# A nanobody against a Cryptosporangium anti-sigma factor antagonist

An arginine projects from a helix of the target, an anti-sigma factor antagonist from Cryptosporangium. The starting nanobody meets it with an aspartate that pairs with its charge and with tyrosines that hydrogen-bond to it or lie against it.

Target sequence: MRERQGRAVGARSATRSKPESFGRLRVTVDDREHYALVTVAGEVDVTTGSQLREPLHELVEQRKHRHVVDLREVTFLDSTGLGILVSDHKRLRDRDGSLHVVTVPGIVSRVFRLTGVDRVVPLVDTIEQAEEALGLSPNRP

Starting nanobody: QVQLVESGGGLVQVGGSLRLSCVVSGSDFSLYITGWYRQAPGKRREMVADIYFNGATYYAGSVKGRFTISRDNAKKTSYLQMNNVKPEDTGVYYCRLLFRRAYWGQGTQVTVSS

This is the structural model for those sequences.
Amino acid sequence: MRERQGRAVGARSATRSKPESFGRLRVTVDDREHYALVTVAGEVDVTTGSQLREPLHELVEQRKHRHVVDLREVTFLDSTGLGILVSDHKRLRDRDGSLHVVTVPGIVSRVFRLTGVDRVVPLVDTIEQAEEALGLSPNRP
Amino acid sequence: QVQLVESGGGLVQVGGSLRLSCVVSGSDFSLYITGWYRQAPGKRREMVADIYFNGATYYAGSVKGRFTISRDNAKKTSYLQMNNVKPEDTGVYYCRLLFRRAYWGQGTQVTVSS
């Protein structure tokens, strides 16, 4: 049985017990000198999506146009979450910025691959690799 | 081992043209997002252009309409055609390849003189 079928349908139909997104998603922002690190833990779906969307939008309003979004602690990501990331990517590219997404092998990276989003939104394995991709000097001479 | 060799830099007059090349070895080039970045003295390395798997291209606002990025997967080569160059285009130009991690060339100097 493929993971997408059983997980996507069953998990969302059980939202009656949590009308607000009080603890299923945590988003923290670390405003670093050359990029913003956005660390995401938990479930990204239609009920929690604003908790990711709003900080990303706020960073753009603050003219922070280089985002590293760490999804390694995300346990569920649906089309809402993908759309948020694709929109952030496009918005940043319009402003000479960039989005890099940190994942590990697993359900989230598989969703990116199956949808083809990994061909548009750059994926890296670690925060250090995101920094290398931004041209920051993790390997000093 | 992935290796990137940039070439084509040098001295160019304002309004002139240069073509930069980045030849890649040791990788499946077709999997990579390829790009060109530049760094002027005392400034941070900045994106100039990227070209993605699906052919989508992105350009910094300061070079849009003047520079063109392209790729030749058979030759494992990325190109940056720089037209109508300006003094602010002066800097070291780096080729970048990105798939799960980034690889950078050692850079090629472009100097725009009047």
């Amino acid at each position: 049985m493929r993971e997408r079928q059983g997980r996507a349908v069953g998990a969302r139909s059980a939202t009656r017990s949590k009308p607000e997104s009080f603890g299923r998603l945590r988003v923290t922002v670390d405003d670093r000198e050359h990029y913003a690190l956005v660390t995401v833990a938990g479930e990204v779906d239609v009920t929690t999506g604003s908790q990711l969307r709003e900080p990303l939008h706020e960073l753009v309003e603050q003219r922070k146009h280089r985002h590293v979004v760490d999804l390694r602690e995300v346990t569920f990501l649906d089309s809402t979450g993908l759309g948020i990331l694709v929109s952030d990517h496009k918005r940043l590219r319009d402003r000479d910025g960039s989005l890099h997404v940190v994942t590990v092998p697993g359900i989230v990276s598989r969703v990116f691959r199956l949808t083809g989003v990994d061909r548009v939104v750059p994926l890296v394995d670690t925060i250090e690799q995101a920094e290398e991709a931004l041209g920051l000097s993790p390997n000093r001479p | 081992q992935v290796q990137l060799v940039e070439s084509g830099g040098g001295l160019v007059q304002v309004g002139g043209s240069l073509r930069l090349s980045c030849v890649v070895s040791g990788s499946d080039f077709s999997l990579y997002i390829t790009g060109w970045y530049r760094q002027a003295p005392g400034k941070r390395r900045e994106m100039v252009a990227d070209i993605y798997f699906n052919g989508a291209t992105y350009y910094a606002g300061s070079v849009k309409g003047r520079f063109t990025i392209s790729r030749d997967n058979a030759k494992k080569t990325s190109y940056l055609q720089m037209n109508n160059v300006k003094p602010e285009d002066t800097g070291v130009y780096y080729c970048r390849l990105l798939f799960r991690r980034a690889y950078w060339g050692q850079g090629t100097q472009v100097t725009v003189s009047s």

All structures and outcomes here are computed predictions, plausible but untested by experiment. Residues are numbered sequentially along each chain, not by an antibody convention.

The arginine is target Arg93, and its partners are Asp50, Tyr52 and Tyr58 in the binder's CDR2 loop. Binder Ile33, in CDR1, rests on target Pro122, while CDR3 follows the target loop from Pro122 to Asp125 and the helix bearing Gln129, Glu132 and Ala133. Each design mutates the running best, initially this starting nanobody, and is compared with it.

## Design 1: p.Tyr58Leu

The mutation p.Tyr58Leu is expected to hurt badly. Binder Tyr58 lies against target Arg93, and with leucine the nanobody has no reliably predicted placement. A flat aromatic ring probably suits arginine's planar, charged group better than a branched aliphatic side chain does.

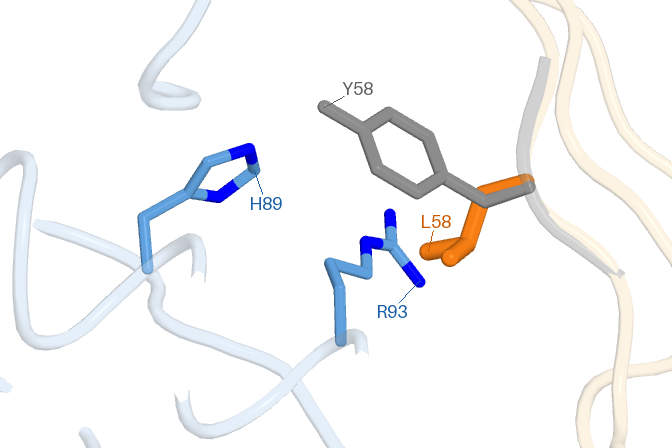
The p.Tyr58Leu variant is laid onto the earlier pose, with the old side chain gray, the new one orange, and target His89 and Arg93 blue. Here and below, any dashes link polar atoms that lie close in one sampled model; the text goes by what most predictions agree on, which may be fewer bonds.

## Design 2: p.Phe53Leu

In CDR2, p.Phe53Leu is predicted to stabilize the complex greatly. Phenylalanine only leans on target Arg119, whereas leucine keeps that contact and adds a hydrogen bond between the two backbones. Binder Asn54 also reaches target Val120, although binder Leu98 leaves target Ala133. Leucine may let the loop settle closer to the helix, and this design becomes the running best.

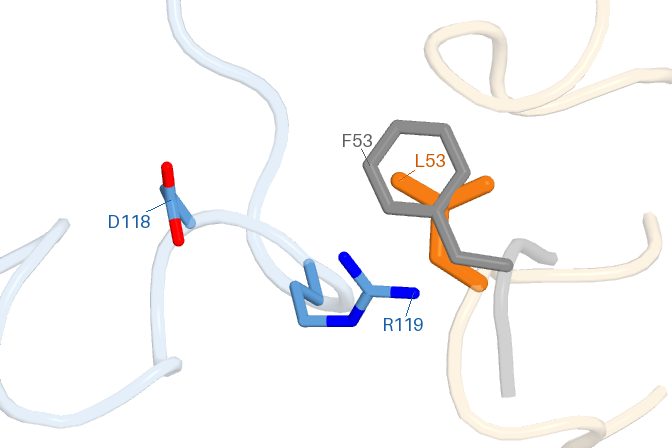
The site of p.Phe53Leu is shown with target Asp118 and Arg119.

## Design 3: p.Ile33Ala

By the score, p.Ile33Ala is far inferior. Isoleucine in CDR1 covers target Pro122, and the alanine variant cannot be placed with confidence. A methyl group is probably too short to reach the nonpolar proline ring.

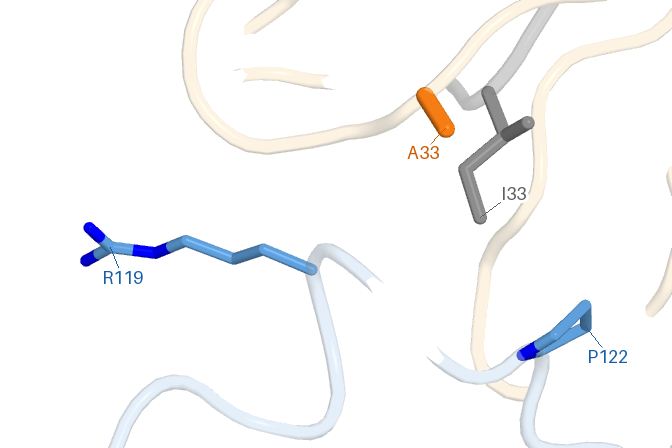
Target Arg119 and Pro122 appear beside p.Ile33Ala.

## Design 4: p.Arg100Tyr

The CDR3 mutation p.Arg100Tyr is predicted to destabilize the complex severely. Tyrosine retains the backbone hydrogen bonds to target Leu123 and Asp125 and lies against both, but cannot replace arginine's salt bridge to Asp125. The nanobody shifts, and binder Arg101 loses its salt bridge to target Glu132. The lost charge pairs apparently outweigh both the added packing and the separation of binder Arg44 from like-charged target Arg66.

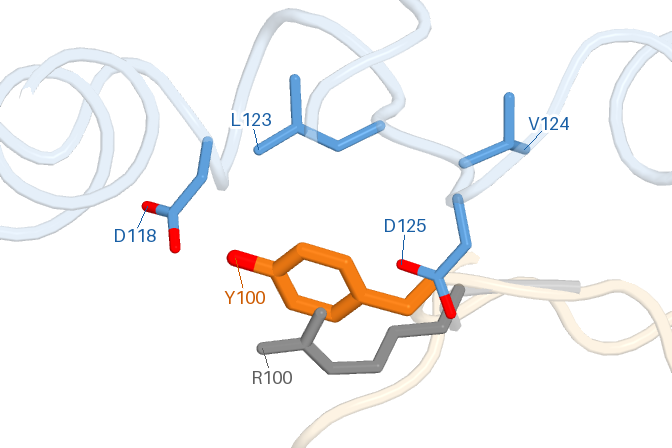
The mutation p.Arg100Tyr is drawn with target Asp118, Leu123, Val124 and Asp125.

## Design 5: p.Leu53Trp

With p.Leu53Trp, the design is inferior by the score. Tryptophan still touches target Arg119 but gives up the backbone hydrogen bond, and binder Asn54 parts from target Val120. Other contacts rearrange: binder Tyr52, for example, leaves target His89 and bonds to the Val120 backbone. Like phenylalanine, this ring seems to prevent the loop from seating closely.

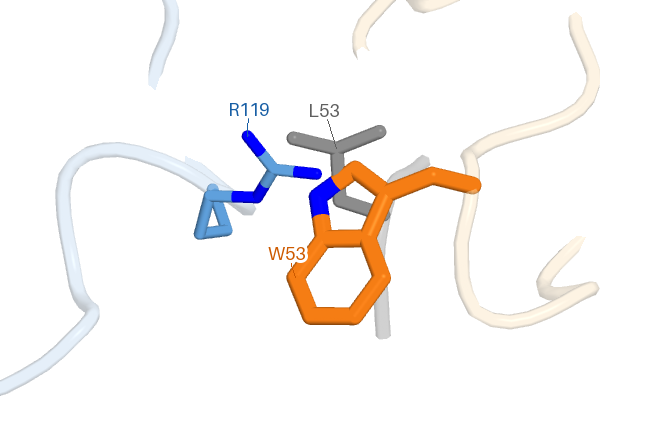
Target Arg119 is shown next to p.Leu53Trp.

## Design 6: p.Asn54Asp

The neighboring mutation p.Asn54Asp is expected to help. Asparagine and aspartate both rest on target Val120, so the contacts do not explain the gain. The negative charge may complement nearby target Arg119, though no salt bridge appears. Asp54 joins Leu53 in the running best.

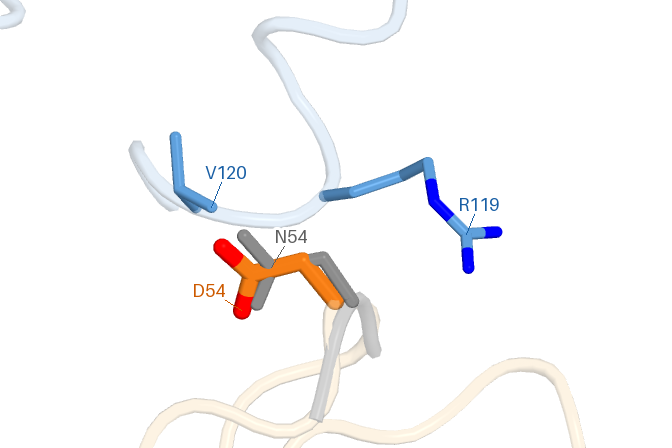
The site of p.Asn54Asp is drawn with target Arg119 and Val120.

## Design 7: p.Arg100Asn

For p.Arg100Asn, the prediction is a strongly destabilized complex. Binder Arg100 pairs its backbone with target Leu123 and Asp125 and its charge with Asp125, while the asparagine variant finds no dependable pose. As with tyrosine, the likely problem is the loss of a long, positive side chain.

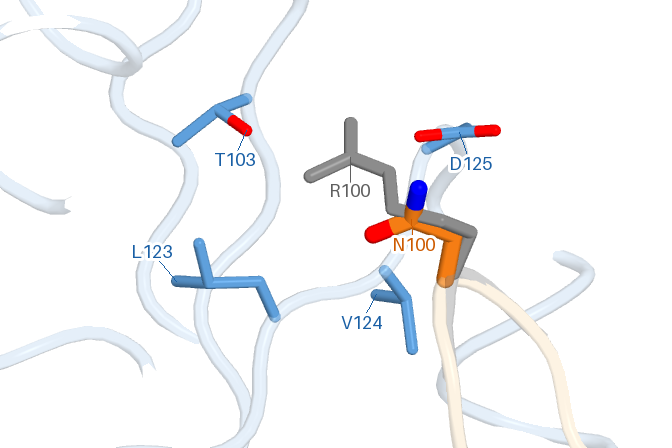
Target Thr103, Leu123, Val124 and Asp125 accompany p.Arg100Asn.

## Design 8: p.Tyr58Lys

Back in CDR2, p.Tyr58Lys is expected to hurt greatly. Lysine still lies along target Arg93 and adds a hydrogen bond to the backbone of target Gly97. However, Arg93 loses its salt bridge to binder Asp50 and its hydrogen bond to binder Tyr52, and binder Leu53 loses a bond to target Arg119. A positive charge beside Arg93 plausibly upsets the network that the aromatic ring supports.

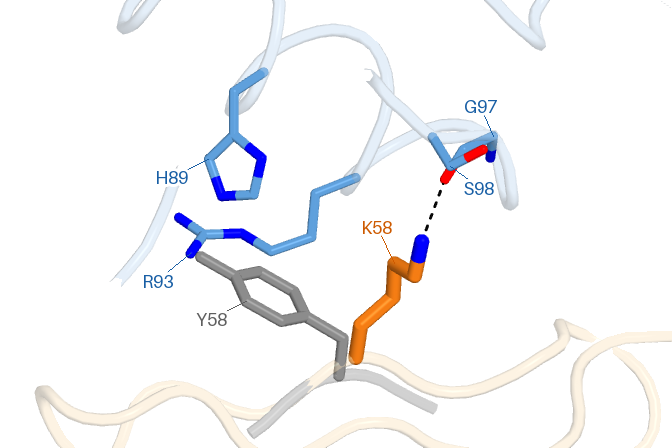
The mutation p.Tyr58Lys appears with target His89, Arg93, Gly97 and Ser98.

## Design 9: p.Ala102Thr

The design carrying p.Ala102Thr is inferior by the score. In CDR3, alanine simply sits on target Ala133. Threonine adds hydrogen bonds to target Gln129 and Ala133 and presses on Glu132, but the salt bridge from binder Arg101 to Glu132 disappears. The new contacts may be worth less than that charge pair.

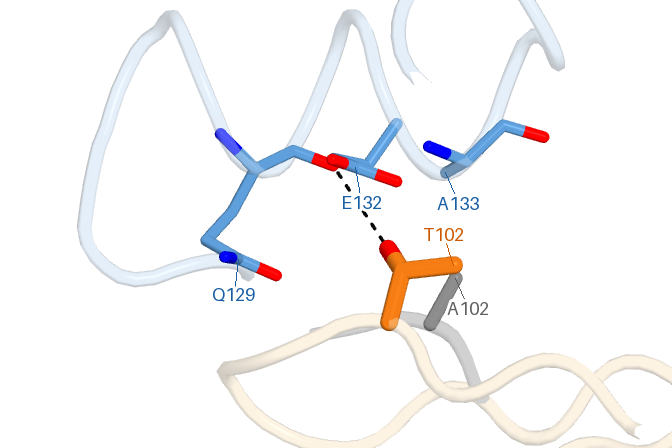
Target Gln129, Glu132 and Ala133 are drawn around p.Ala102Thr.

## Design 10: p.Leu53Phe

Restoring the starting residue through p.Leu53Phe is predicted to destabilize the complex sharply. Phenylalanine stays against target Arg119, but the hydrogen bonds from its backbone vanish, as does the contact of binder Asp54 with target Val120. This mirrors design 2, so the preference for leucine holds with either neighbor at position 54.

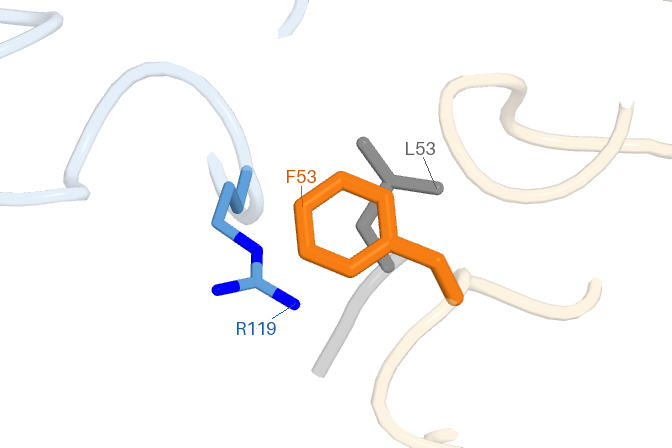
The site of p.Leu53Phe is shown with target Arg119.

## Design 11: p.Leu53Asn

At the same position, p.Leu53Asn is far inferior by the score. Asparagine only grazes target Arg119, without leucine's backbone bonds, and binder Asp54 again loses target Val120. Since asparagine is close to leucine in size, avoiding a ring is evidently not enough. Nonpolar packing along the arginine probably holds the backbone in place.

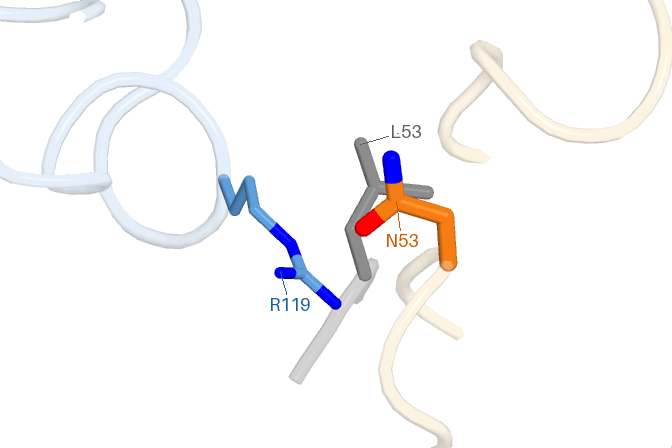
Target Arg119 appears beside p.Leu53Asn.

## Design 12: p.Arg101Asn

In CDR3, p.Arg101Asn is expected to hurt severely. Arginine lies across target Gln129 and forms a salt bridge with Glu132, whereas asparagine offers only a hydrogen bond to Gln129. Binder Arg100 also loses its backbone bond to target Asp125. Arginine's reach and charge seem to anchor this part of the loop.

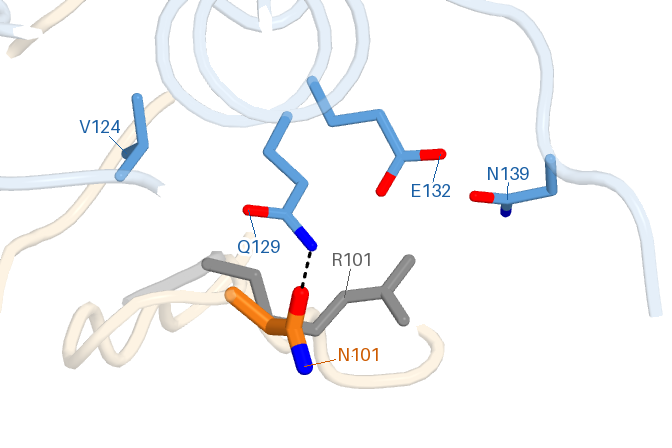
The mutation p.Arg101Asn is drawn with target Val124, Gln129, Glu132 and Asn139.

## Design 13: p.Tyr103Trp

The mutation p.Tyr103Trp is expected to make little difference. Neither ring at this CDR3 position keeps a lasting contact with the target, which fits the neutral result. The running best retains tyrosine.

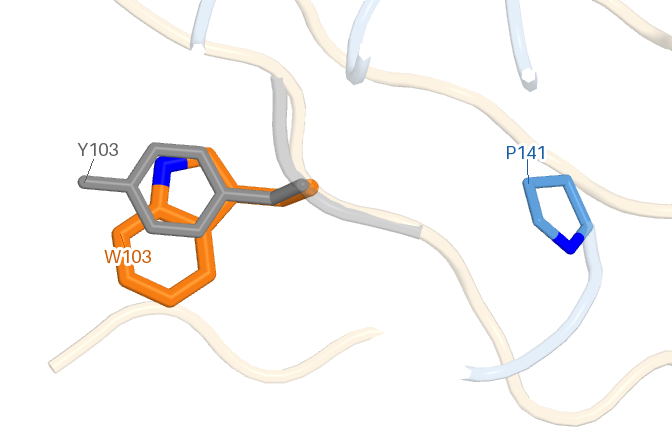
Target Pro141 is shown with p.Tyr103Trp.

## Design 14: p.Thr57Ile

With p.Thr57Ile, the design is superior by the score. Neither residue at this CDR2 position touches the target consistently, so the contacts offer no explanation, although an effect on the loop's own shape is possible. Ile57 is carried into the running best.

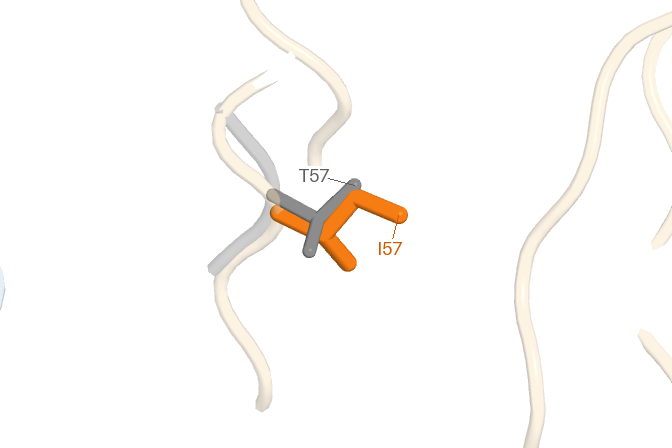
The site of p.Thr57Ile is shown, with no target residue near enough to draw.

## Design 15: p.Arg96Met

At the base of CDR3, p.Arg96Met is predicted to destabilize the complex greatly. Binder Arg96 donates a hydrogen bond to the backbone of target Ala133. Methionine's side chain has no donor and makes no persistent contact. The nanobody moves and binder Tyr52 loses its bond to target Arg93, suggesting that Arg96 helps set the overall orientation.

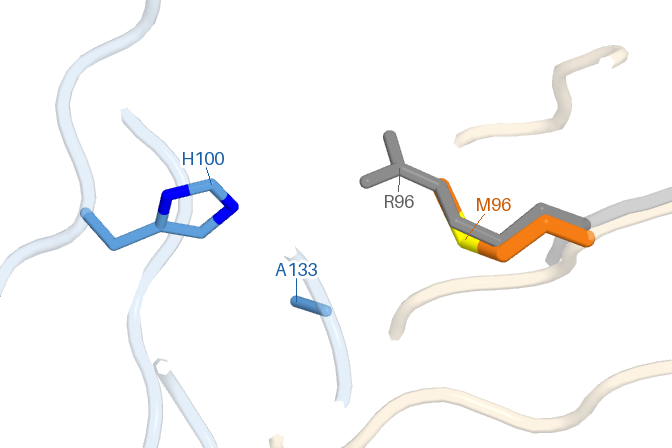
Target His100 and Ala133 are drawn beside p.Arg96Met.

## Design 16: p.Arg96Tyr

By the score, p.Arg96Tyr is far inferior. Tyrosine loses the bond to target Ala133 and finds no steady partner, the pose changes, and binder Arg100 loses its backbone pairing with target Leu123. A hydroxyl on a rigid ring apparently cannot stand in for arginine's flexible, charged donor.

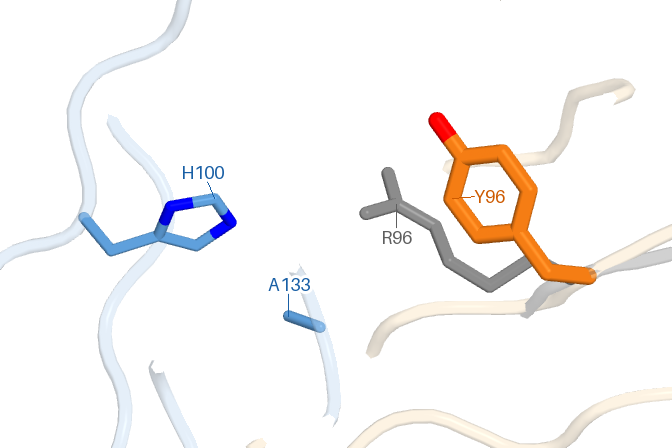
The mutation p.Arg96Tyr appears with target His100 and Ala133.

## The combination p.Phe53Leu/p.Asn54Asp/p.Thr57Ile

Design 14, carrying p.Phe53Leu/p.Asn54Asp/p.Thr57Ile, is the overall best. It is far superior to the start by the score, and its interface is predicted with confidence.

Final nanobody: QVQLVESGGGLVQVGGSLRLSCVVSGSDFSLYITGWYRQAPGKRREMVADIYLDGAIYYAGSVKGRFTISRDNAKKTSYLQMNNVKPEDTGVYYCRLLFRRAYWGQGTQVTVSS

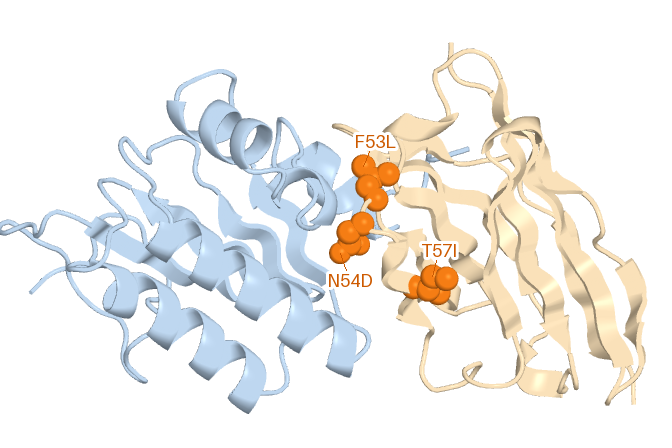
The whole final complex is shown with the target pale blue, the binder pale orange, and the side chains of p.Phe53Leu/p.Asn54Asp/p.Thr57Ile as orange spheres.

## What this target wants from a binder

Around target Arg93, the predictions favor an aromatic ring at binder position 58, alongside Asp50 and Tyr52, which are not themselves varied. They favor a sizable nonpolar residue at binder position 33 over target Pro122, and leucine at 53, where it permits backbone bonding to target Arg119. Binder Asp54 and Ile57 bring smaller predicted gains whose causes are uncertain.

In CDR3, the predictions favor arginines: binder Arg96 for the backbone of target Ala133, Arg100 for target Asp125, and Arg101 for target Glu132. Alanine is preferred to threonine at binder position 102, while 103 accepts tyrosine or tryptophan. The changes to avoid are replacing those arginines, shortening Ile33, exchanging the ring at 58 for leucine or lysine, and putting an aromatic residue or asparagine at 53.